# Editing a minibinder against a NIPSNAP domain-containing protein

The target is a NIPSNAP domain-containing protein from Pseudomonadota.

Target sequence: MILDERTYSIEPAHVGTYLDLYVDEGMAIQVSHLGTLVGWFTQDIGAVNDVVHIWQYDDLADRQRRRAAMEADPAWQAFRAKAAPLVQAMRSRILKPTWFSPLGGTGLRP

Starting binder: MYKKMLVAYSKKEGKYYLYDPETKFISKVILDEEGIVEFEIRRSTLEEFEKEVSDLEVEEKNIPLDFVAQLKF

In silico complex, binder last:
């Protein structure tokens, strides 16, 4: 099990607009392809126009397959065309849980 | 299915730099044997890309669309 932690830097004063657009037009489509949304967060201190969302996959091959299917969906393409102008930058990093993690931990020290 | 992109590899950083001239995004990618483990993307210009990779060899390559799909919002 792996997590994809995604951070998007949203155009200043447009975080609310982005969240509304995502919930109304994108979220259901994305969940139908990617499966497990762990959480979606705004940043309260520091880079206050950043949003963070975390997705769970079986492995990197599962992530690649699911994202490829999503990218082929015209409904997702239509959403992204509206949303992309609001996004200045994004980062993604892949995380693996520790054995003691409440999420994905085995409980078995390696 | 493929997309033409400009590609450079930095041995010093262990990173690939990709530029998509159609969308005008730069991608900075770290790969391991299992795939993409970290990346950043941002809007850029060809001039900004060329400046950033000025020390590197830049090649035009055909990149599989399923790989490109991993580098999107």
């Amino acid at each position: 099990m792996i997590l994809d932690e995604r951070t998007y830097s949203i155009e200043p004063a447009h975080v609310g607009t982005y969240l509304d657009l995502y919930v109304d037009e994108g979220m259901a489509i994305q969940v139908s392809h990617l499966g497990t949304l762990v959480g979606w967060f705004t940043q309260d201190i520091g880079a206050v126009n950043d949003v963070v969302h975390i997705w769970q996959y079986d492995d990197l091959a599962d992530r690649q397959r699911r994202r490829a299917a999503m990218e082929a969906d015209p409904a997702w393409q239509a959403f992204r065309a509206k949303a992309a102008p609001l996004v200045q930058a994004m980062r993604s990093r892949i995380l693996k849980p520790t054995w003691f993690s409440p999420l994905g931990g085995t409980g078995l020290r390696p | 299915m493929y997309k033409k992109m400009l590609v450079a590899y930095s041995k010093k950083e262990g990173k690939y730099y990709l530029y998509d001239p159609e969308t005008k995004f730069i991608s900075k990618v770290i790969l391991d044997e299992e795939g993409i483990v970290e990346f950043e993307i941002r809007r850029s210009t060809l001039e900004e890309f060329e400046k950033e990779v000025s020390d590197l060899e830049v090649e035009e390559k055909n990149i599989p669309l399923d790989f490109v799909a991993q580098l999107k919002f």

Every structure and outcome here comes from computation, so none of the verdicts reflects a measured affinity.

## Trial 1

If I had to sum up the prediction for I36H/E38S/R42G/K72N in a word, it'd be worse. Three edits sit on the binder's fourth strand and one in its C-terminal tail. Neither version docks convincingly, so contacts can't explain the drop. The starting design remains the reference, the one each trial edits and is compared with.

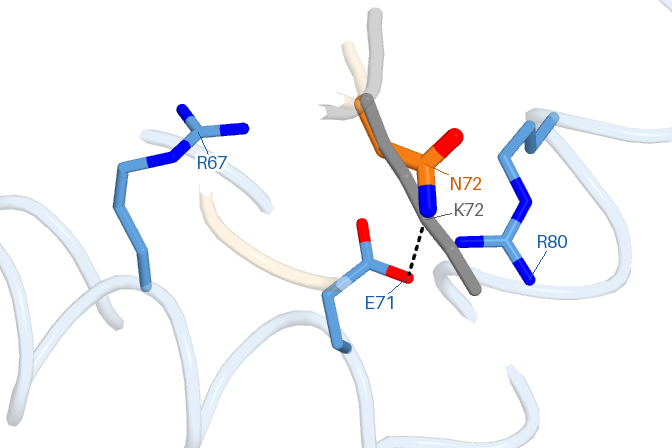
K72N near target R67, E71 and R80, with the old side chain gray, the new one orange and target residues blue. Only one of the repeated predictions is pictured each time, with dashes for its possible hydrogen bonds; only those that persist from model to model count as bonds in the text.

## Trial 2

What happens to predicted binding with F39V/E40L/I41W/K72Q is that it goes up. The fourth strand now pairs with a target strand, V39 and W41 making backbone hydrogen bonds to target S92 and M90. W41 also lies against target V87, A89 and M90, and L40 against target R91. In the tail, Q72 meets target E71 and hydrogen-bonds through its backbone to target R6 and R67.

The broad tryptophan ring plausibly anchors the pairing on a nonpolar patch, though no edit is isolated. All four carry forward.

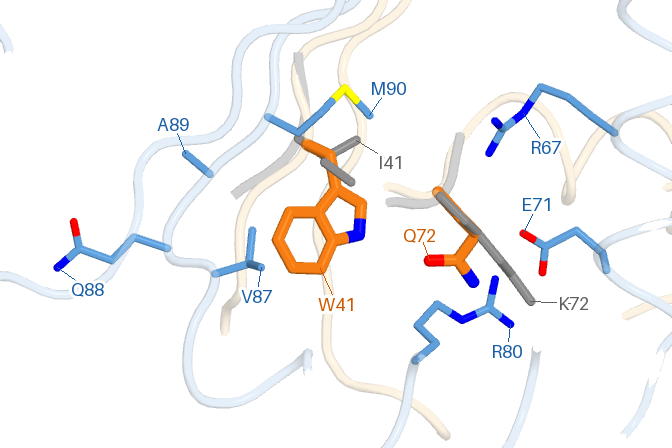
K72Q and I41W, with target R67, E71, R80 and V87 through M90.

## Trial 3

D32Q/E34R/L40A/A69G is expected to weaken binding. The binder no longer has a reliable placement. E34R reverses a charge that paired with target K96, L40A shortens the side chain resting on target R91, and glycine may loosen the second helix where A69 met target R67 and E71. Any of these could be responsible.

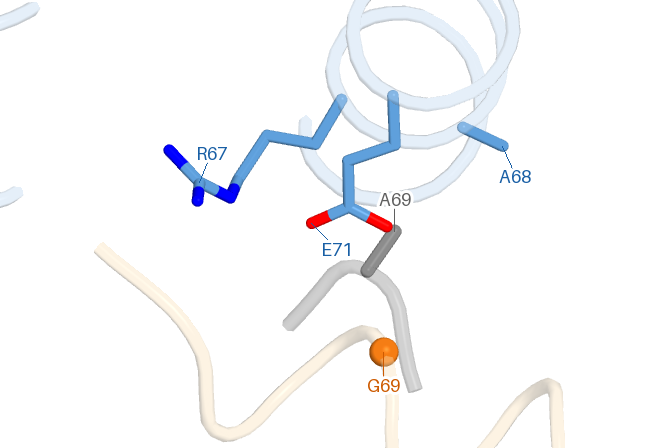
A69G beside target R67, A68 and E71.

## Trial 4

For the I36T/V39E/R42K/F73Y variant, the modelled interface binds worse, and the docking becomes uncertain. V39E puts a charged, poorer strand former opposite target S92. F73Y adds a hydroxyl to a ring that sat in largely nonpolar surroundings, including target Y8, V87 and M90. I suspect both, but can't separate them.

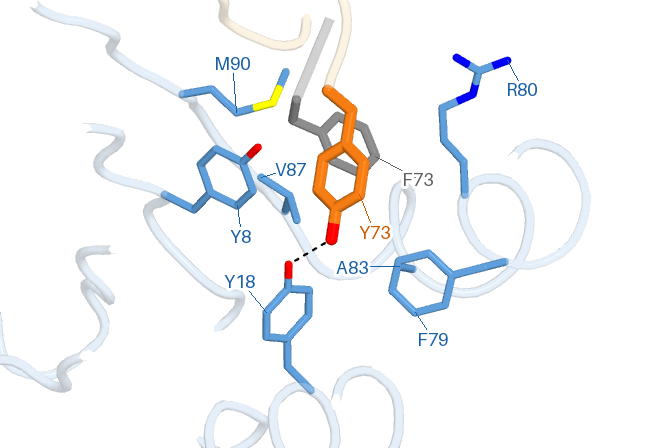
F73Y among target Y8, Y18, F79, R80 and M90.

## Trial 5

Judged against the reference, the F73P variant's predicted hold on the target is firmer. Proline at the binder's last position keeps contact with target Y8 and M90 but gives up target R80, A83, A84 and V87. Binder E38 also loses its salt bridge to target R91, and A69 its hydrogen bond to target R67.

Those losses don't explain a gain, although proline's restricted backbone may steady the tail. F73P joins the reference.

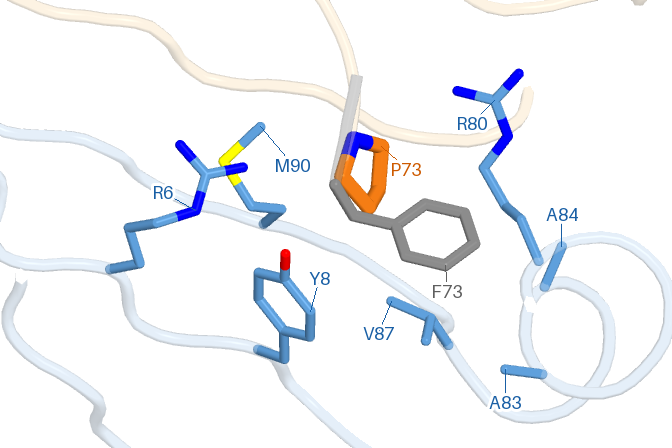
F73P, with target R6, Y8, R80, V87 and M90.

## Trial 6

In a word, the forecast for E34I/G35N is worse. Loop residue E34 only grazed target L60 and K96, and isoleucine finds no lasting partner. N35 gains contact with target L60, but binder V37 comes away from target I94, and Q70 stops resting against target Q64. Glycine may permit a turn into the fourth strand that the variant handles less well.

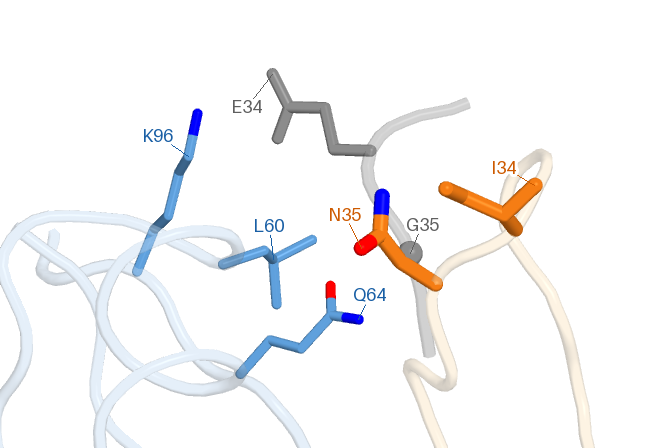
G35N and E34I near target L60, Q64 and K96.

## Trial 7

With R43T, computed binding goes down. On the fourth strand, R43 formed a salt bridge with target E11 and a hydrogen bond to the backbone of target V87. Threonine merely brushes target V87 and Q88. Since this edit stands alone, arginine's reach and charged, hydrogen-bonding tip are the likely things missed.

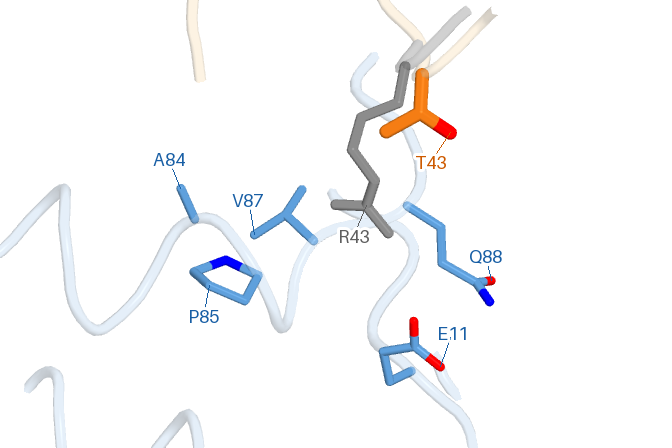
R43T, with target E11, V87 and Q88.

## Trial 8

P73E is expected to weaken binding sharply. Proline nestled against target Y8 and M90, whereas glutamate leaves the complex without a credible arrangement. A flexible, charged residue probably suits this nonpolar spot poorly, especially alongside the chain's own terminal carboxylate.

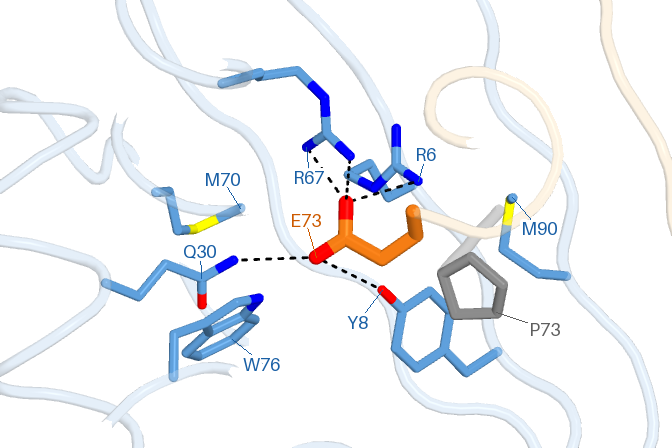
P73E among target R6, Y8, R67 and M90.

## Trial 9

For M1G/F25Y/W41M/K51E, the interface is predicted to bind worse. Binder positions 1 and 51 have no steady partner, and Y25 only skims target A84 and V87. M41 keeps the backbone bond and contact with target M90 but no longer covers target V87 and A89, making the missing ring my main suspect.

Elsewhere, gains at target Q64, R67 and E71 come with lost packing at target I94, S92 and, from binder P73, M90.

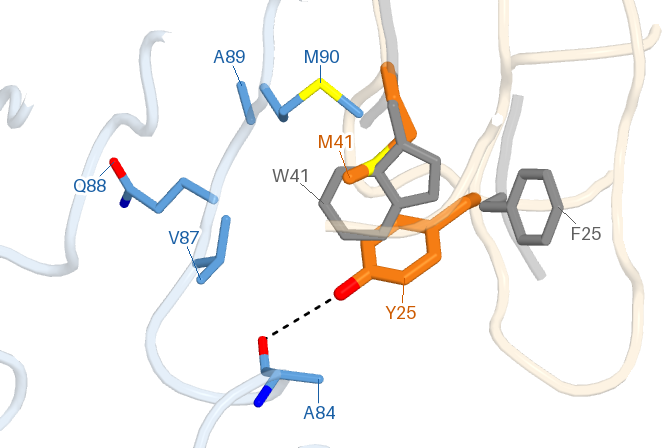
W41M and F25Y, with target A84 and V87 through M90.

## Trial 10

Next to the reference, L40E/W41Q/Q72K/P73F has a much looser predicted hold. No dependable binding mode remains. Polar side chains replace the leucine on target R91 and the tryptophan on target V87, A89 and M90. The tail loses its proline and gains a positive charge where it bonded to target R6, so several effects may add up.

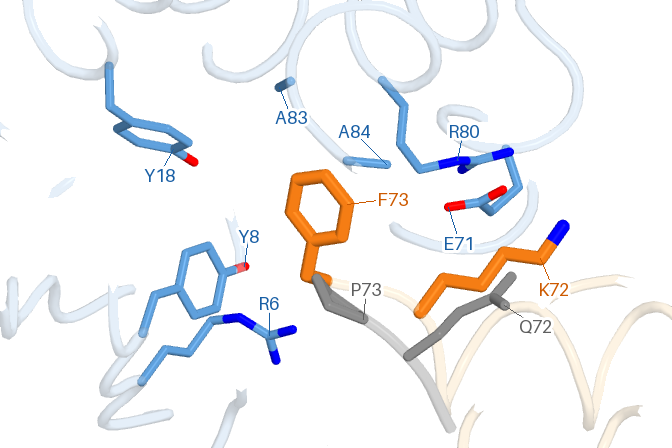
P73F and Q72K near target R6, Y8, E71 and R80.

## Trial 11

My short summary of the prediction for E34D/E38D/V39F/L40E is much worse. F39 keeps the backbone bond to target S92 and reaches target M90, but D38 loses E38's contact with target R93. E40 lies against target R91 without forming a salt bridge, a reminder that neighboring opposite charges need not pair.

Binder V37 and Q70 also lose interactions with target I94 and R63, and gains at target L60 and R80 evidently don't compensate.

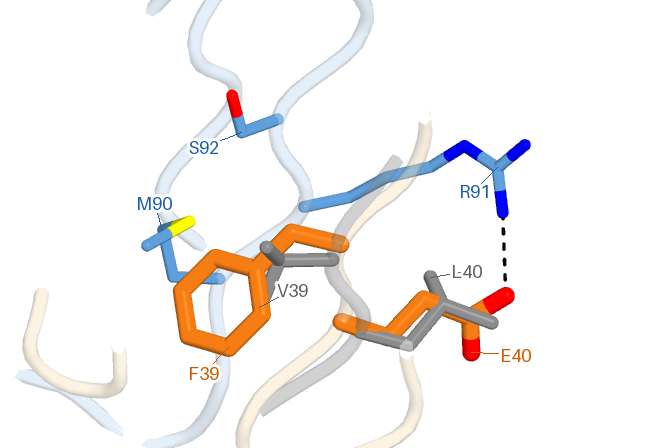
V39F and L40E opposite target M90, R91 and S92.

## Trial 12

What I36V/Q72H does to predicted binding is raise it. Binder position 36 stays at the fringe of target L60 and I94. H72 keeps the backbone bond to target R6, adds one to target R67, touches target E71 and hydrogen-bonds to target R80. Binder A69 and Q70 gain hydrogen bonds to target R67 and Q64.

This suggests histidine seats the tail and helix better, though it isn't tested alone. Both edits carry forward.

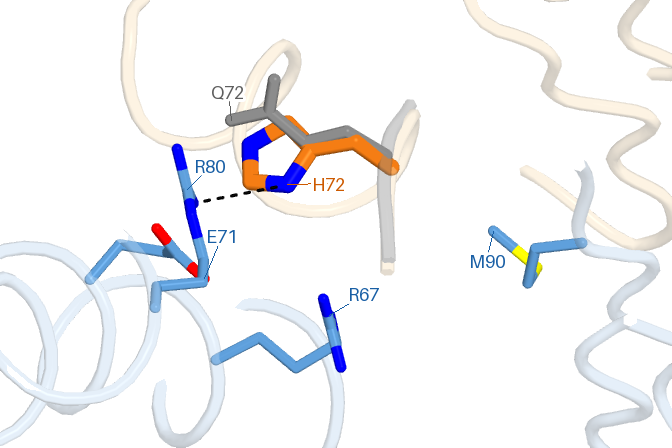
Q72H, with target R67, E71, R80 and M90.

## Trial 13

G35L/W41F/D66Y/Q70R is expected to weaken binding greatly, and the binder's placement becomes unreliable. On the second helix, D66 and Q70 both hydrogen-bonded to target Q64, and Q70 also to target R63, which could repel an arginine. The smaller ring at binder position 41 and the loss of G35 may contribute too.

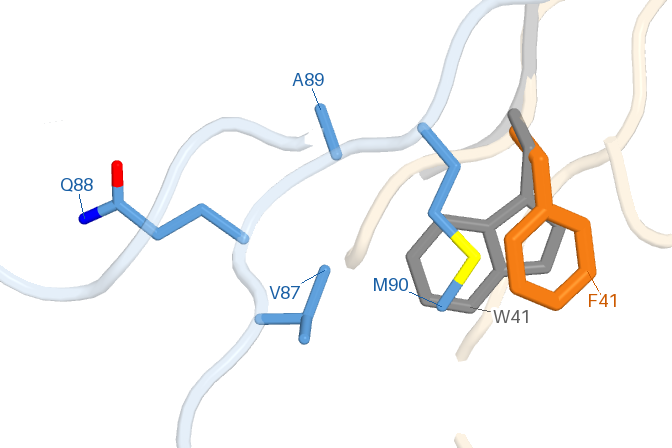
W41F beside target V87, Q88, A89 and M90.

## Trial 14

For the M1G/L18F/I30L/R42T variant, the computed interface binds better. The contacts don't say why. Binder positions 1, 18 and 30 make no sustained contact, T42 touches target A89 more lightly than arginine did, and Q70 loses its hydrogen bond to target Q64. An effect on the binder's own sheet is possible, since threonine favors strands. This becomes the reference.

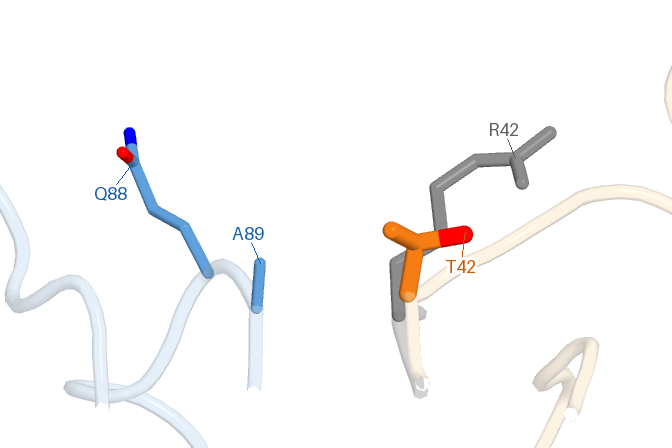
R42T next to target Q88 and A89.

## Trial 15

Judged against the reference, the modelled hold of Q70E/L71R is far looser, with no trustworthy docking. Helix residue Q70 hydrogen-bonded to target R63 and leaned on target Q64 and R67, while L71 just reached target M90. Glutamate looks compatible with those arginines, so losing the nonpolar leucine may be the bigger problem, but that's a guess.

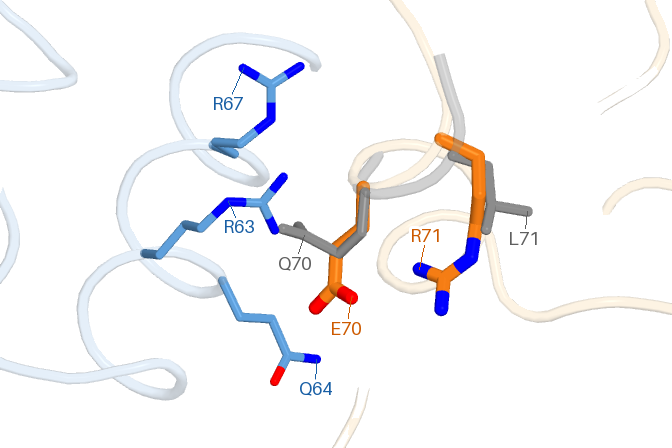
Q70E and L71R near target R63, Q64 and R67.

## Trial 16

Put briefly, E38D/V39I/L40G/D66N is predicted to be much worse. The complex loses its well-defined arrangement. L40G removes the side chain lying on target R91, and both glycine and aspartate are poor strand formers, so the pairing around target S92 may fray. D66N also alters a hydrogen-bond partner of target Q64.

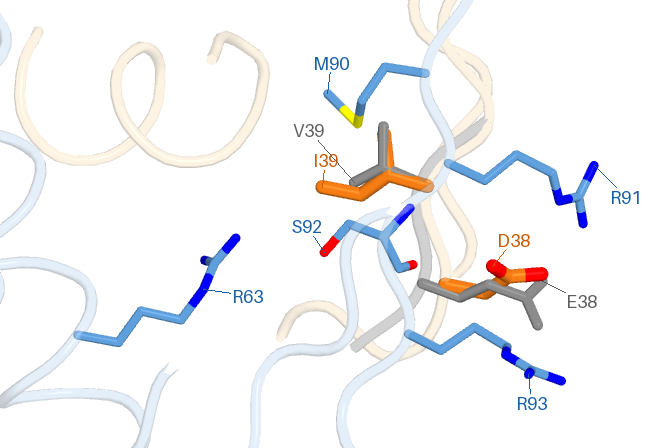
V39I and E38D, with target R63 and M90 through R93.

## Trial 17

With V36I/Q70D/H72E/P73F, predicted binding falls. That happens despite new salt bridges from D70 to target R63 and R67, E72 to target R80, and E34 to target K96. F73 covers more surface but lacks proline's backbone bond to target R67, and binder D66 loses its hydrogen bond to target Q64. Perhaps the charge pairs don't repay the cost of shedding water and freeing the tail.

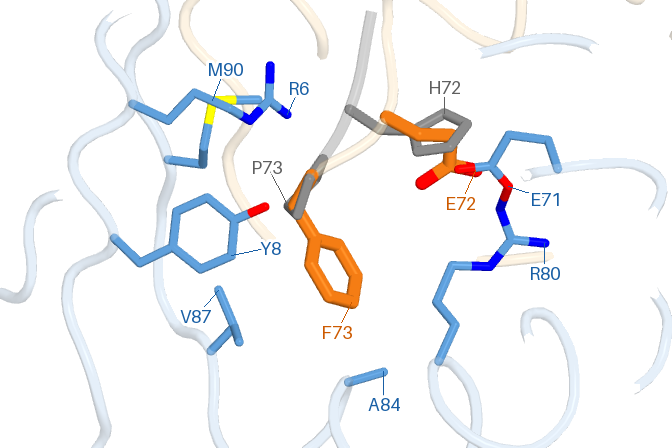
P73F and H72E among target R6, Y8, E71, R80 and M90.

## Trial 18

E34M/P73V is expected to weaken binding substantially. Binder position 34 remains marginal, just touching target L60. V73 keeps target Y8 but loses target M90 and the backbone bond to target R67. Binder V37 slips off target I94, despite gains at target S92, A89 and Q64. The likelier cause is that valine, though small and nonpolar, lacks proline's shape.

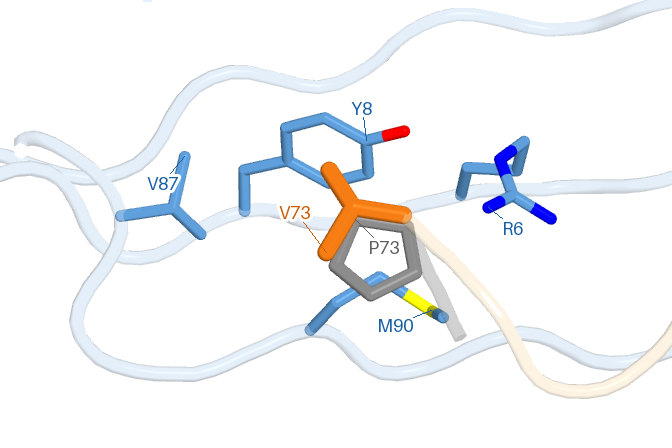
P73V, with target R6, Y8, V87 and M90.

## Trial 19

Compared with the reference, D32M/V36E/V39Q/R43I has a far looser predicted grip, and where it sits is unclear. R43I removes the side chain that hydrogen-bonded to the backbone of target V87. Replacing two valines with polar residues may also destabilize the pairing strand.

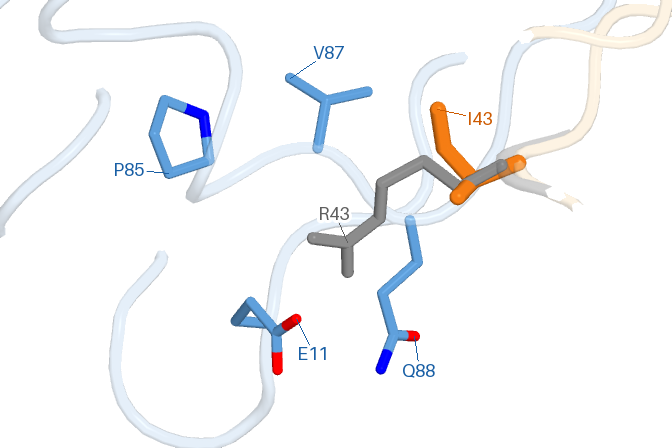
R43I, with the variant laid onto the earlier design's pose, near target E11, P85, V87 and Q88.

## The final design

The best design comes from trial 14 and is predicted to bind far better than the start, with a confidently modelled interface. It carries M1G/L18F/I30L/I36V/F39V/E40L/I41W/R42T/K72H/F73P.

Final binder: GYKKMLVAYSKKEGKYYFYDPETKFISKVLLDEEGVVEVLWTRSTLEEFEKEVSDLEVEEKNIPLDFVAQLHP

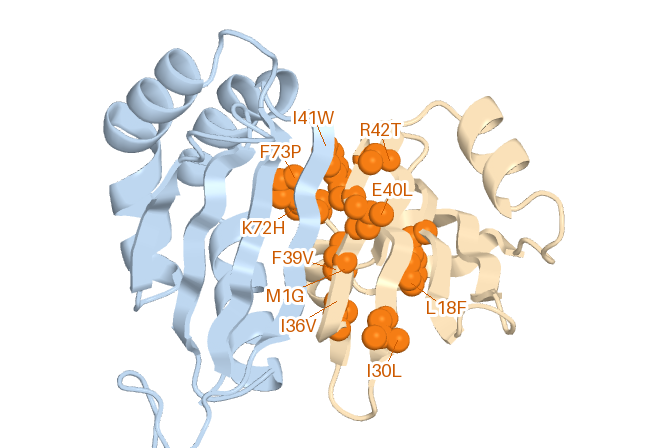
The whole final complex, target pale blue and binder pale orange, with side chains that differ from the start as orange spheres.

## What this target wants

The predictions favor a binder strand whose V37, V39 and W41 pair backbone to backbone with target I94, S92 and M90. They prefer strand-forming nonpolar side chains here: valine at 39, leucine at 40 against target R91, and tryptophan at 41 across target V87, A89 and M90. At 43, they favor arginine's long reach to the backbone of target V87.

In the binder's helix and tail, they favor hydrogen-bonding D66 and Q70 facing target Q64 and R63, small A69 against target R67, histidine at 72 beside target E71, and proline at 73 on target Y8 and M90. Only positions 43 and 73 are tested by single edits, so the other preferences are more tentative.

The predictions argue against glycine or acidic residues at binder position 40, polar residues at 39, smaller side chains at 41, and replacing P73. Variants that add charge at positions 70 through 73 are all predicted to bind worse, even when they gain salt bridges.